User: A greasy isoleucine stands out among the many charged and polar residues of this site, on an ASC-1 homology (ASCH) domain-containing protein from Actinomycetes.

The target sequence is: MREMRLSRPYFELVADGRKTVEVRVLSPKVRGLAAGDLIRFVCGQDQVLTRVVRVARHADFEELLDAEGVERVNPDAARDEQLDAVRHIYPPEKEALGVLAIEIERVRP

The starting design, a 73-residue minibinder, is: SRNSGGITDEERDRIRRLVPIFINAIQSDDGSDDEKEAARRALAAGEETVREGLRLAPGDPELEAMLREVLSQ

In silico complex, binder last:
């Protein structure tokens, strides 16, 4: 099982079921992540358990957002704002290695 | 927001939307080298974003609070 931290706004989106796609660059941390795997998202003392429904690889963040839907990644930010932010974080050579869309569903009692 | 100096409401709203994205990126704690590098870049981007706002609106309390949050990461 993997553990991932989220800021409060993103954590609440997952906990409310409004964010169903998490985005990562390809890296050792996400290697081998597959449908059926569990991810525990944490924020402070709060957590929400999720199951991976689908993992999809895209050539870059733009293709990912167009294919997956901006609203599923973050319904509260515009497409260009999301693109600008991730491109400030990851240099083009990291993005060019590929990006991963991780579709999740909450594991409810 | 007249006491913002030269910052527009649209610019302020943009900063409000971007800073949580940068903070979210910083909070990855699994320790991979790629994630640590991304966290450093996200911290620098968040700090630069808020400091640009403060150059336009020196002493703005909302922007100062955002800067403190970014720097506490």
């Amino acid at each position: 099982m993997r553990e991932m931290r989220l800021s409060r706004p993103y954590f609440e989106l997952v906990a409310d079921g409004r964010k169903t796609v998490e985005v990562r660059v390809l890296s050792p941390k996400v290697r081998g992540l597959a449908a059926g795997d569990l991810i525990r998202f944490v924020c402070g003392q709060d957590q929400v358990l999720t199951r991976v429904v689908r993992v999809a690889r895209h050539a870059d963040f733009e293709e990912l957002l167009d294919a997956e839907g901006v609203e599923r990644v973050n319904p509260d930010a515009a497409r260009d704002e999301q693109l600008d932010a991730v491109r400030h974080i990851y240099p083009p050579e990291k993005e060019a290695l590929g990006v991963l869309a991780i579709e999740i569903e909450r594991v409810r009692p | 927001s007249r006491n913002s100096g030269g910052i527009t409401d649209e610019e302020r709203d943009r900063i409000r939307r971007l800073v949580p994205i940068f903070i979210n990126a910083i909070q990855s704690d699994d320790g991979s080298d790629d994630e640590k590098e991304a966290a450093r870049r996200a911290l620098a981007a968040g700090e630069e974003t808020v400091r640009e706002g403060l150059r336009l609106a020196p002493g703005d309390p909302e922007l100062e609070a955002m800067l403190r949050e970014v720097l506490s990461q």

How do they meet?

Advisor: The structures and outcomes here are computed by a structural model, so they are plausible but unconfirmed by measurement. The binder's first two helices gather around that isoleucine, target I89. Helix 1 also lies against target S7, Y10 and A85, while salt bridges reach target R24, E81 and K94. Each variant is built on, and compared with, the template, meaning the best design so far.

User: Take S to Q at position 32, a binder loop residue with no steady target contact. Is predicted binding stronger, weaker or unchanged?

Advisor: Much weaker, by prediction. The variant has no reliable placement on the target, and the serine's contacts don't explain why.

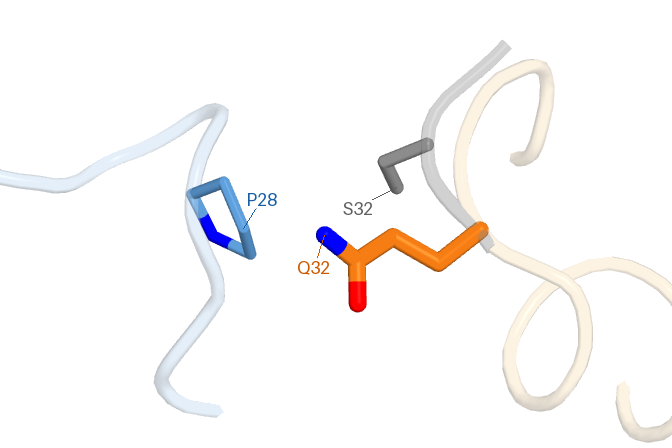
S to Q at position 32 near target P28, with the old side chain gray, the new one orange and target residues blue. Throughout, dashed lines are the polar contacts of just the one model drawn; the text goes by what most predictions agree on, which may be fewer bonds.

User: Binder I21, in helix 1, rests against target Y10 and A85. Is I to W at position 21 predicted to engage the target more strongly?

Advisor: No, less strongly in the model, and its position is uncertain. The bulky indole may not fit where isoleucine does.

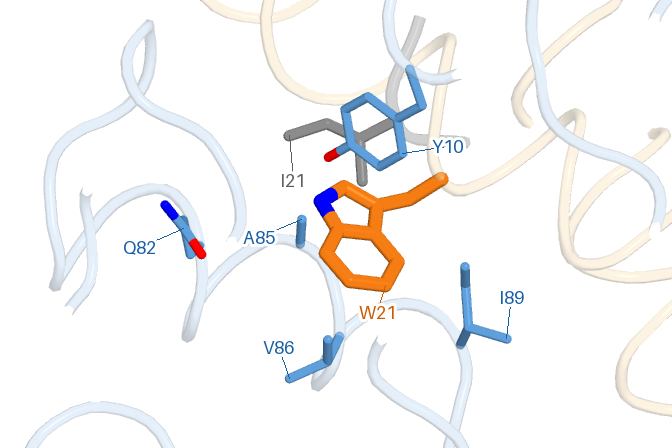
I to W at position 21, with target Y10, A85 and I89.

User: In helix 2, R41 touches target I89 and P91, and A42 touches target I89. Is poorer binding expected from R to Y at position 41 with A to K at position 42?

Advisor: Yes, far weaker binding is predicted, with no dependable pose. Lysine may crowd a charge against target I89, though losing the arginine could matter too.

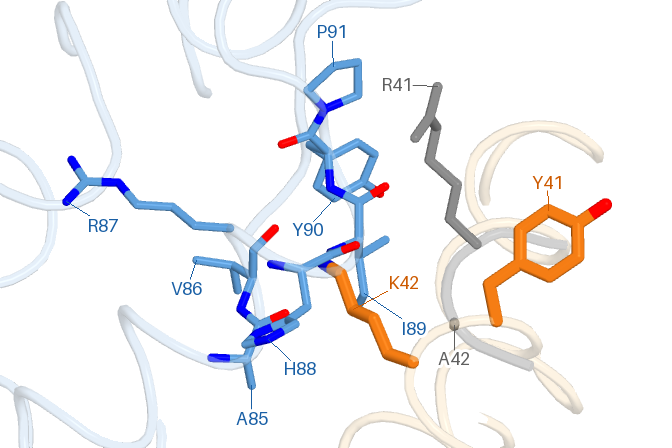
R to Y at position 41 and A to K at position 42, overlaid on the template's pose near target I89 and P91.

User: How does the model sort I to K at position 23, where helix 1 meets target S7: stronger, weaker or unchanged?

Advisor: Predicted to be much weaker, without a clear binding arrangement. A positive charge may be unwelcome near target R5 and R8.

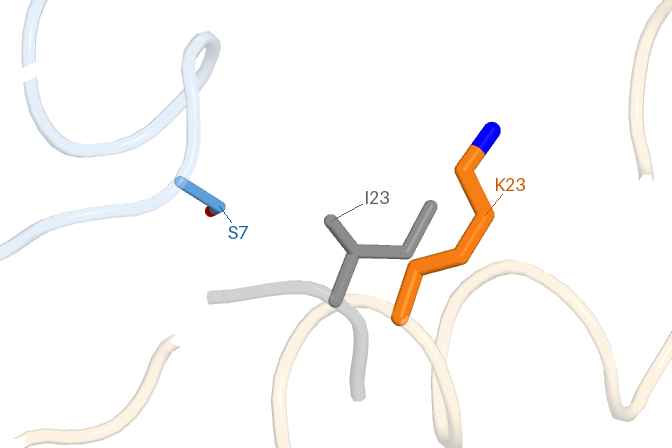
I to K at position 23, with target S7.

User: Binder N24, in helix 1, touches target L6, S7 and Y10 and hydrogen-bonds to the S7 backbone. Will N to H at position 24, together with S to Q at position 32, strengthen the modelled engagement?

Advisor: Yes, stronger binding is predicted, and this becomes the template. H24 lies against target Y10 and hydrogen-bonds to target E22, while Q32 meets target P28. Binder Q27 gains target R5 and L6, and binder S28 gains target R24, though binder A45 leaves target H88. Since Q32 alone does badly, histidine appears to make the difference here, perhaps through its new hydrogen bond.

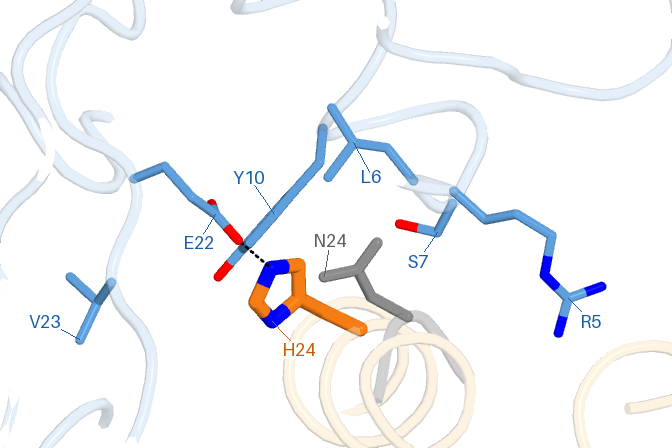
N to H at position 24, with target S7, Y10 and E22.

User: Binder P20, in helix 1, sits against target P9 and Y10. Is P to F at position 20 expected to bind less well?

Advisor: Yes, much weaker binding is predicted, and no convincing pose emerges. Compact proline probably suits a space too tight for a phenyl ring.

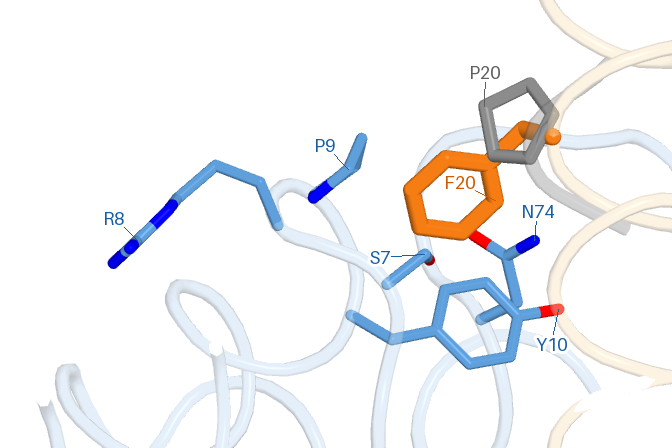
P to F at position 20, overlaid on the template's pose near target P9 and Y10.

User: H to N at position 24 replaces the residue touching target Y10 and E22, and R to A at position 40 replaces a helix 2 residue with no steady partner. Is this variant predicted to be stronger, weaker or unchanged?

Advisor: Far weaker as modelled, with the placement unresolved. Losing the bond to target E22 may hurt, or R40 may support the binder indirectly; the two can't be separated.

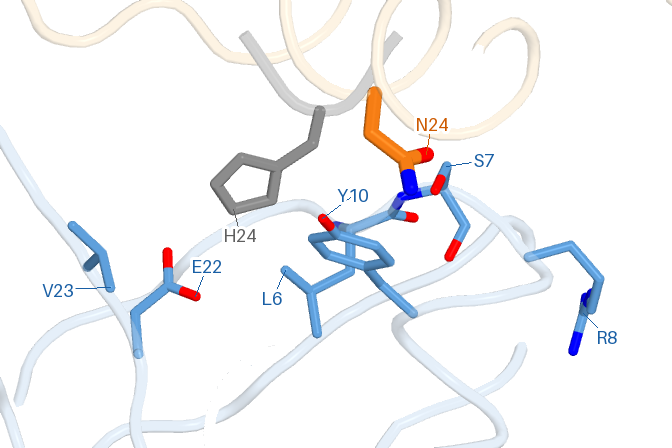
H to N at position 24, overlaid on the template's pose near target Y10 and E22.

User: In helix 1, I23 touches target S7 and S28 touches target R24. Will I to Q at position 23 with S to D at position 28 tighten the computed hold?

Advisor: No, the predicted hold is much looser, with no trustworthy pose. Aspartate beside an arginine looks attractive, but any benefit may be outweighed by poor geometry or lost isoleucine packing.

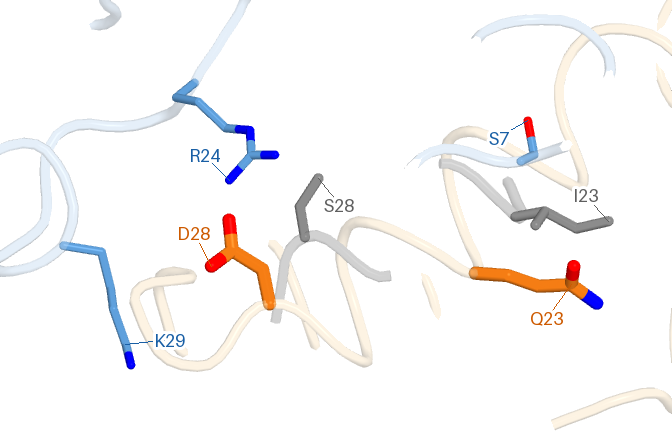
I to Q at position 23 and S to D at position 28, overlaid on the template's pose near target S7 and R24.

User: Binder loop residue D30 lies against target K29, and E35 in helix 2 grazes target S27. Is D to Q at position 30 with E to H at position 35 expected to bind less well than the template?

Advisor: Yes, weaker binding is predicted, and the new contacts are uncertain. Both substitutions remove negative charge, which plausibly complements this basic patch of the target.

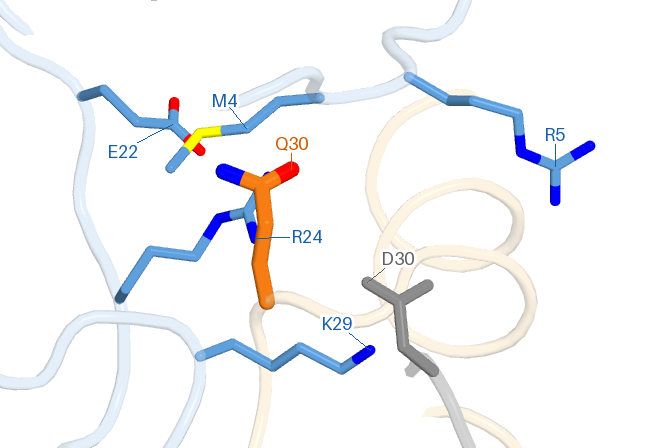
D to Q at position 30, overlaid on the template's pose near target R5, R24 and K29.

User: Binder L43, in helix 2, has no lasting target contact. Is L to K at position 43 a gain, a loss or neither?

Advisor: Neither: predicted binding is about the same, so the template stays. K43 finds no partner either. Binder Q32 loses target P28 and binder D34 loses its salt bridge to target K94, suggesting those contacts are dispensable here.

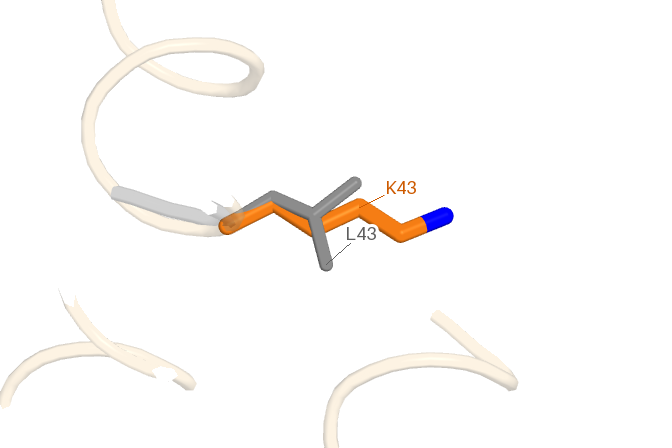
L to K at position 43, with no target residue close enough to draw.

User: Binder P20 touches target P9 and Y10, H24 touches target Y10 and E22, and S28 touches target R24. Will P to E at position 20, H to F at position 24 and S to F at position 28 improve predicted engagement?

Advisor: No, computed binding is far weaker, without a settled arrangement. Phenylalanine cannot keep histidine's hydrogen bond, but any of these substitutions could be responsible.

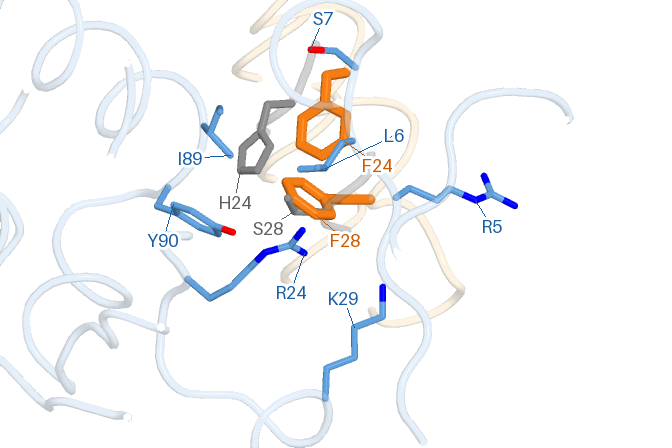
H to F at position 24 and S to F at position 28, with target S7, R24 and Y90.

User: Binder I21 now rests on target Q82 and A85, and D34 in helix 2 pairs with target K94. Is I to E at position 21 with D to S at position 34 expected to bind less well?

Advisor: Yes, far less well by prediction, and the docking is unclear. Putting a charge in a packed position while removing a salt bridge is a likely cause.

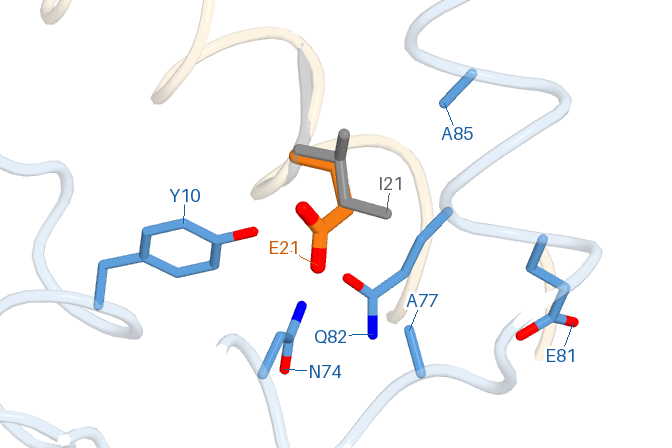
I to E at position 21, overlaid on the template's pose near target E81, Q82 and A85.

User: D to L at position 34 and E to V at position 35 replace the acids beside target K94 and S27. Stronger, weaker or unchanged, as computed?

Advisor: Much weaker in the model, with no reliable placement. Greasy side chains probably suit this polar edge poorly.

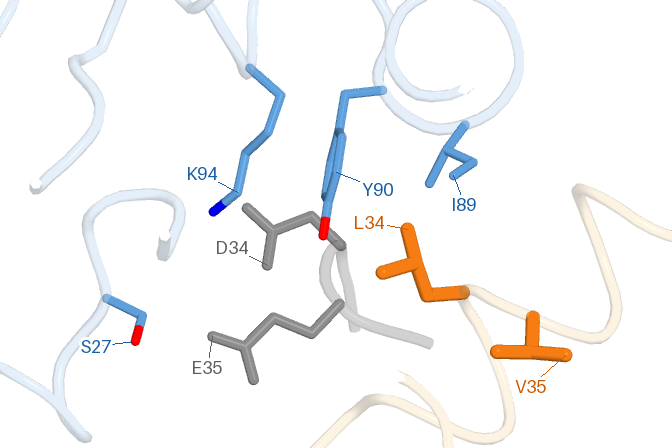
D to L at position 34 and E to V at position 35, overlaid on the template's pose near target S27 and K94.

User: R17 in helix 1 touches target D76 and A77 and forms a salt bridge with target E81; A38 in helix 2 touches target Y90. Will R to F at position 17 with A to F at position 38 improve the modelled grip?

Advisor: No, a far weaker grip is predicted, and no clear pose appears. Lost charge pairing, crowding at target Y90, or both could explain it.

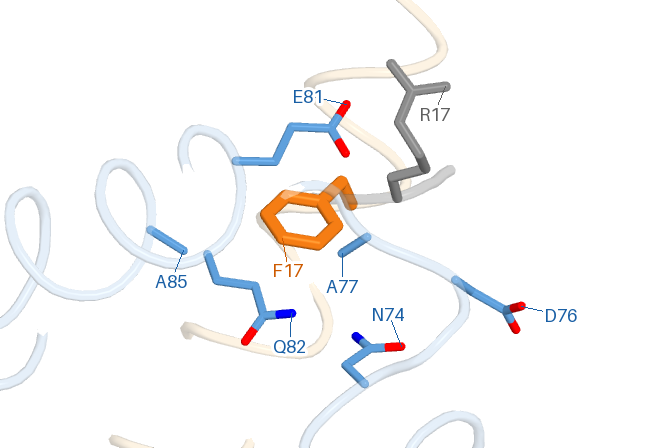
R to F at position 17, with target D76, A77 and E81.

User: Consider H to N at position 24, E to D at position 35 and S to A at position 72. H24 contacts target Y10 and E22, E35 brushes target S27, and S72 in helix 3 has no steady partner. Is this variant expected to bind less well than the template?

Advisor: No, better binding is predicted, and all three enter the template. The pose shifts, with N24 touching target Y10 and hydrogen-bonding to the backbone and side chain of target S7. Binder R14 gains a salt bridge to target D84, L18 meets target E81, and F22 meets target H88. Binder P20, I23 and Q27 lose target P9, S7 and R5, respectively.

The repositioned helix 1 may account for the gain. Asparagine's return can't take sole credit, since it fares badly alongside A40, yet neither D35 nor A72 has a steady contact to explain its role.

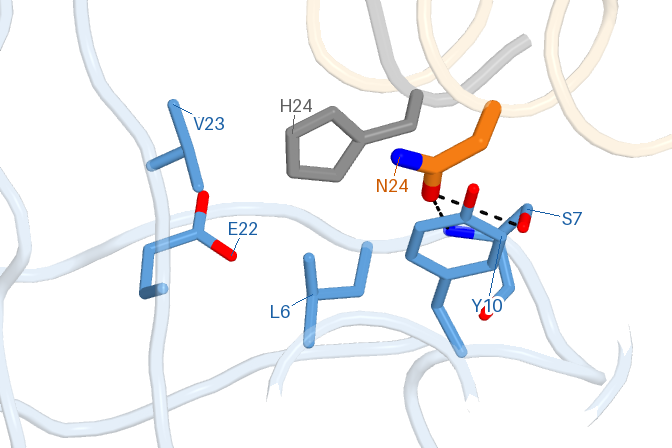
H to N at position 24, with target S7, Y10 and E22.

User: Binder loop residue R2 has no regular partner, while I21 still touches target Q82 and A85. Where is R to A at position 2 with I to V at position 21 predicted to fall: stronger, weaker or unchanged?

Advisor: Far weaker, as computed, with uncertain placement. Valine may underfill the space and favors helices less, although an effect from position 2 remains possible.

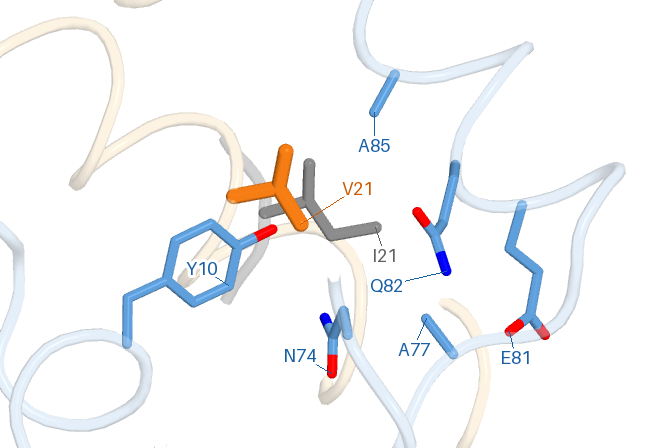
I to V at position 21, with target Q82 and A85.

User: Q27 in helix 1 touches target S7, and D30 forms a salt bridge with target K29. Is Q to L at position 27 with D to W at position 30 expected to engage more strongly?

Advisor: No, much less strongly by prediction. L27 meets target R5 and S7, and W30 meets target R24. Binder P20 gains target P9 and a backbone hydrogen bond to target S7, and I21 gains target Y10. However, the salt bridges from binder positions 30 and 34 vanish, as does N24's bond to the target S7 side chain. The added contacts apparently don't repay those polar losses.

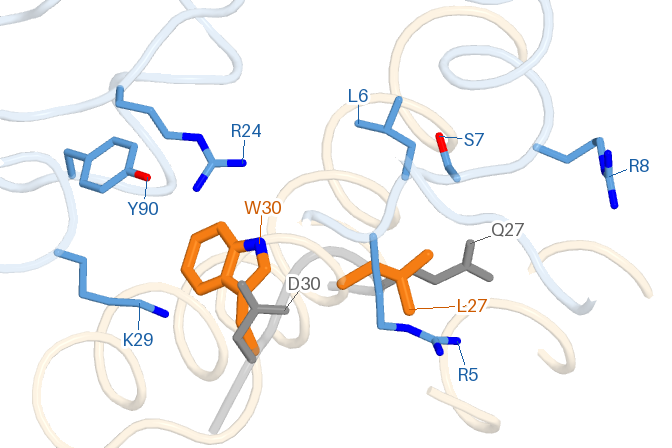
Q to L at position 27 and D to W at position 30, with target R5, S7, R24 and K29.

User: Binder I21 touches target Q82 and A85, D34 pairs with target K94, and R41 lies across target I89 and P91. Should I to L at position 21, D to W at position 34 and R to L at position 41 weaken predicted binding?

Advisor: Yes, a large loss is expected, with no dependable pose. Altered packing and a missing salt bridge may both contribute, but no single cause is isolated.

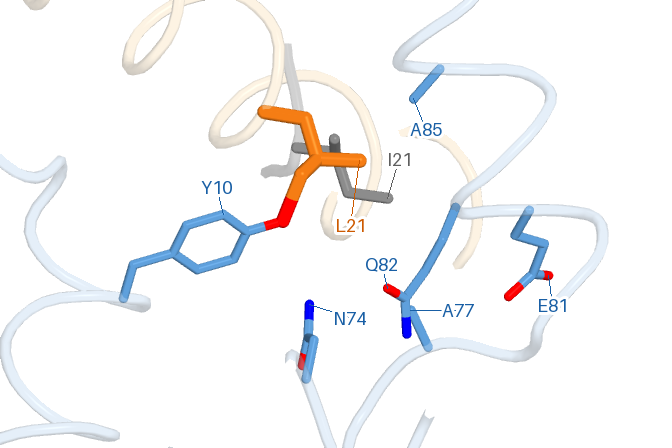
I to L at position 21, with target Q82 and A85.

User: Binder loop residue D29 only skims target R5. With D to N at position 29, is predicted binding stronger, weaker or unchanged?

Advisor: Much stronger in the model, so the substitution joins the template. N29 hydrogen-bonds to target Y90, while binder S28 trades a bond to the target R5 backbone for one from its own backbone to target R24. The neutral amide can donate as well as accept hydrogen bonds, which may seat the loop better.

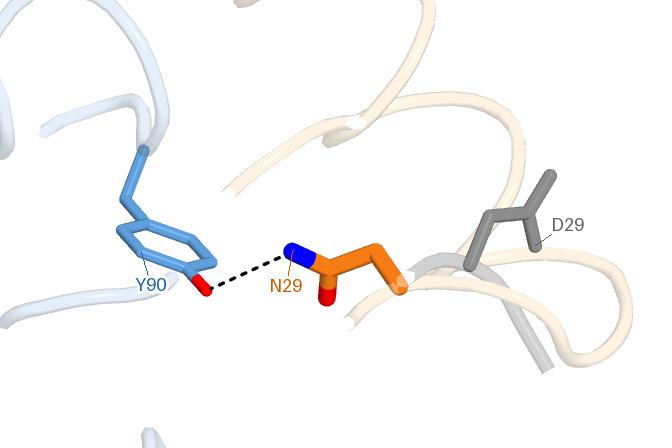
D to N at position 29, with target Y90.

User: Which design is best overall?

Advisor: That last variant, predicted to bind far better than the start. It carries D to N at position 29, S to Q at position 32, E to D at position 35 and S to A at position 72.

Its sequence is: SRNSGGITDEERDRIRRLVPIFINAIQSNDGQDDDKEAARRALAAGEETVREGLRLAPGDPELEAMLREVLAQ

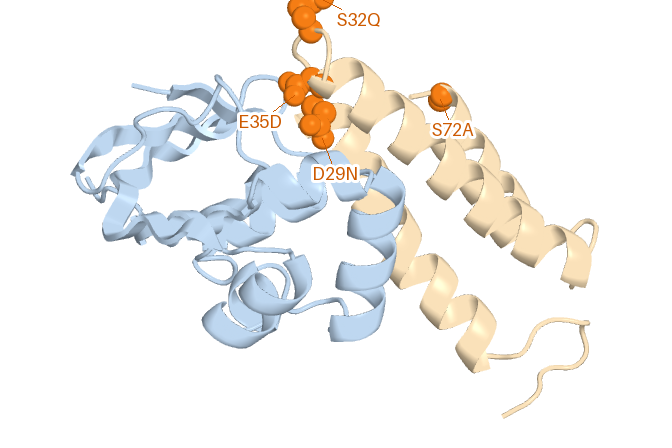
The whole final complex, with the target pale blue, the binder pale orange and side chains that differ from the start as orange spheres.

User: What does this target want from a binder?

Advisor: The predictions favor a closely fitted nonpolar center: binder I21 against target Q82 and A85, F22 and A25 against target I89, and small A38 against target Y90. Binder R41 covers target I89 and P91 and hydrogen-bonds to the backbone of target H88 and I89.

Beside that center, they favor hydrogen-bonding side chains: asparagine at position 29 for target Y90, the clearest single gain, and at position 24 either asparagine for target S7 or histidine for target E22, depending on the other substitutions. Around the rim they favor complementary charges, with binder R14 and R17 facing target D84 and E81, and binder D30, D34 and D35 facing the target's basic R5, K29 and K94.

They disfavor large aromatics at positions 20 and 21, lysine at position 23 and, judging from combined substitutions, other replacements for I21 or greasy side chains in place of the rim's charges.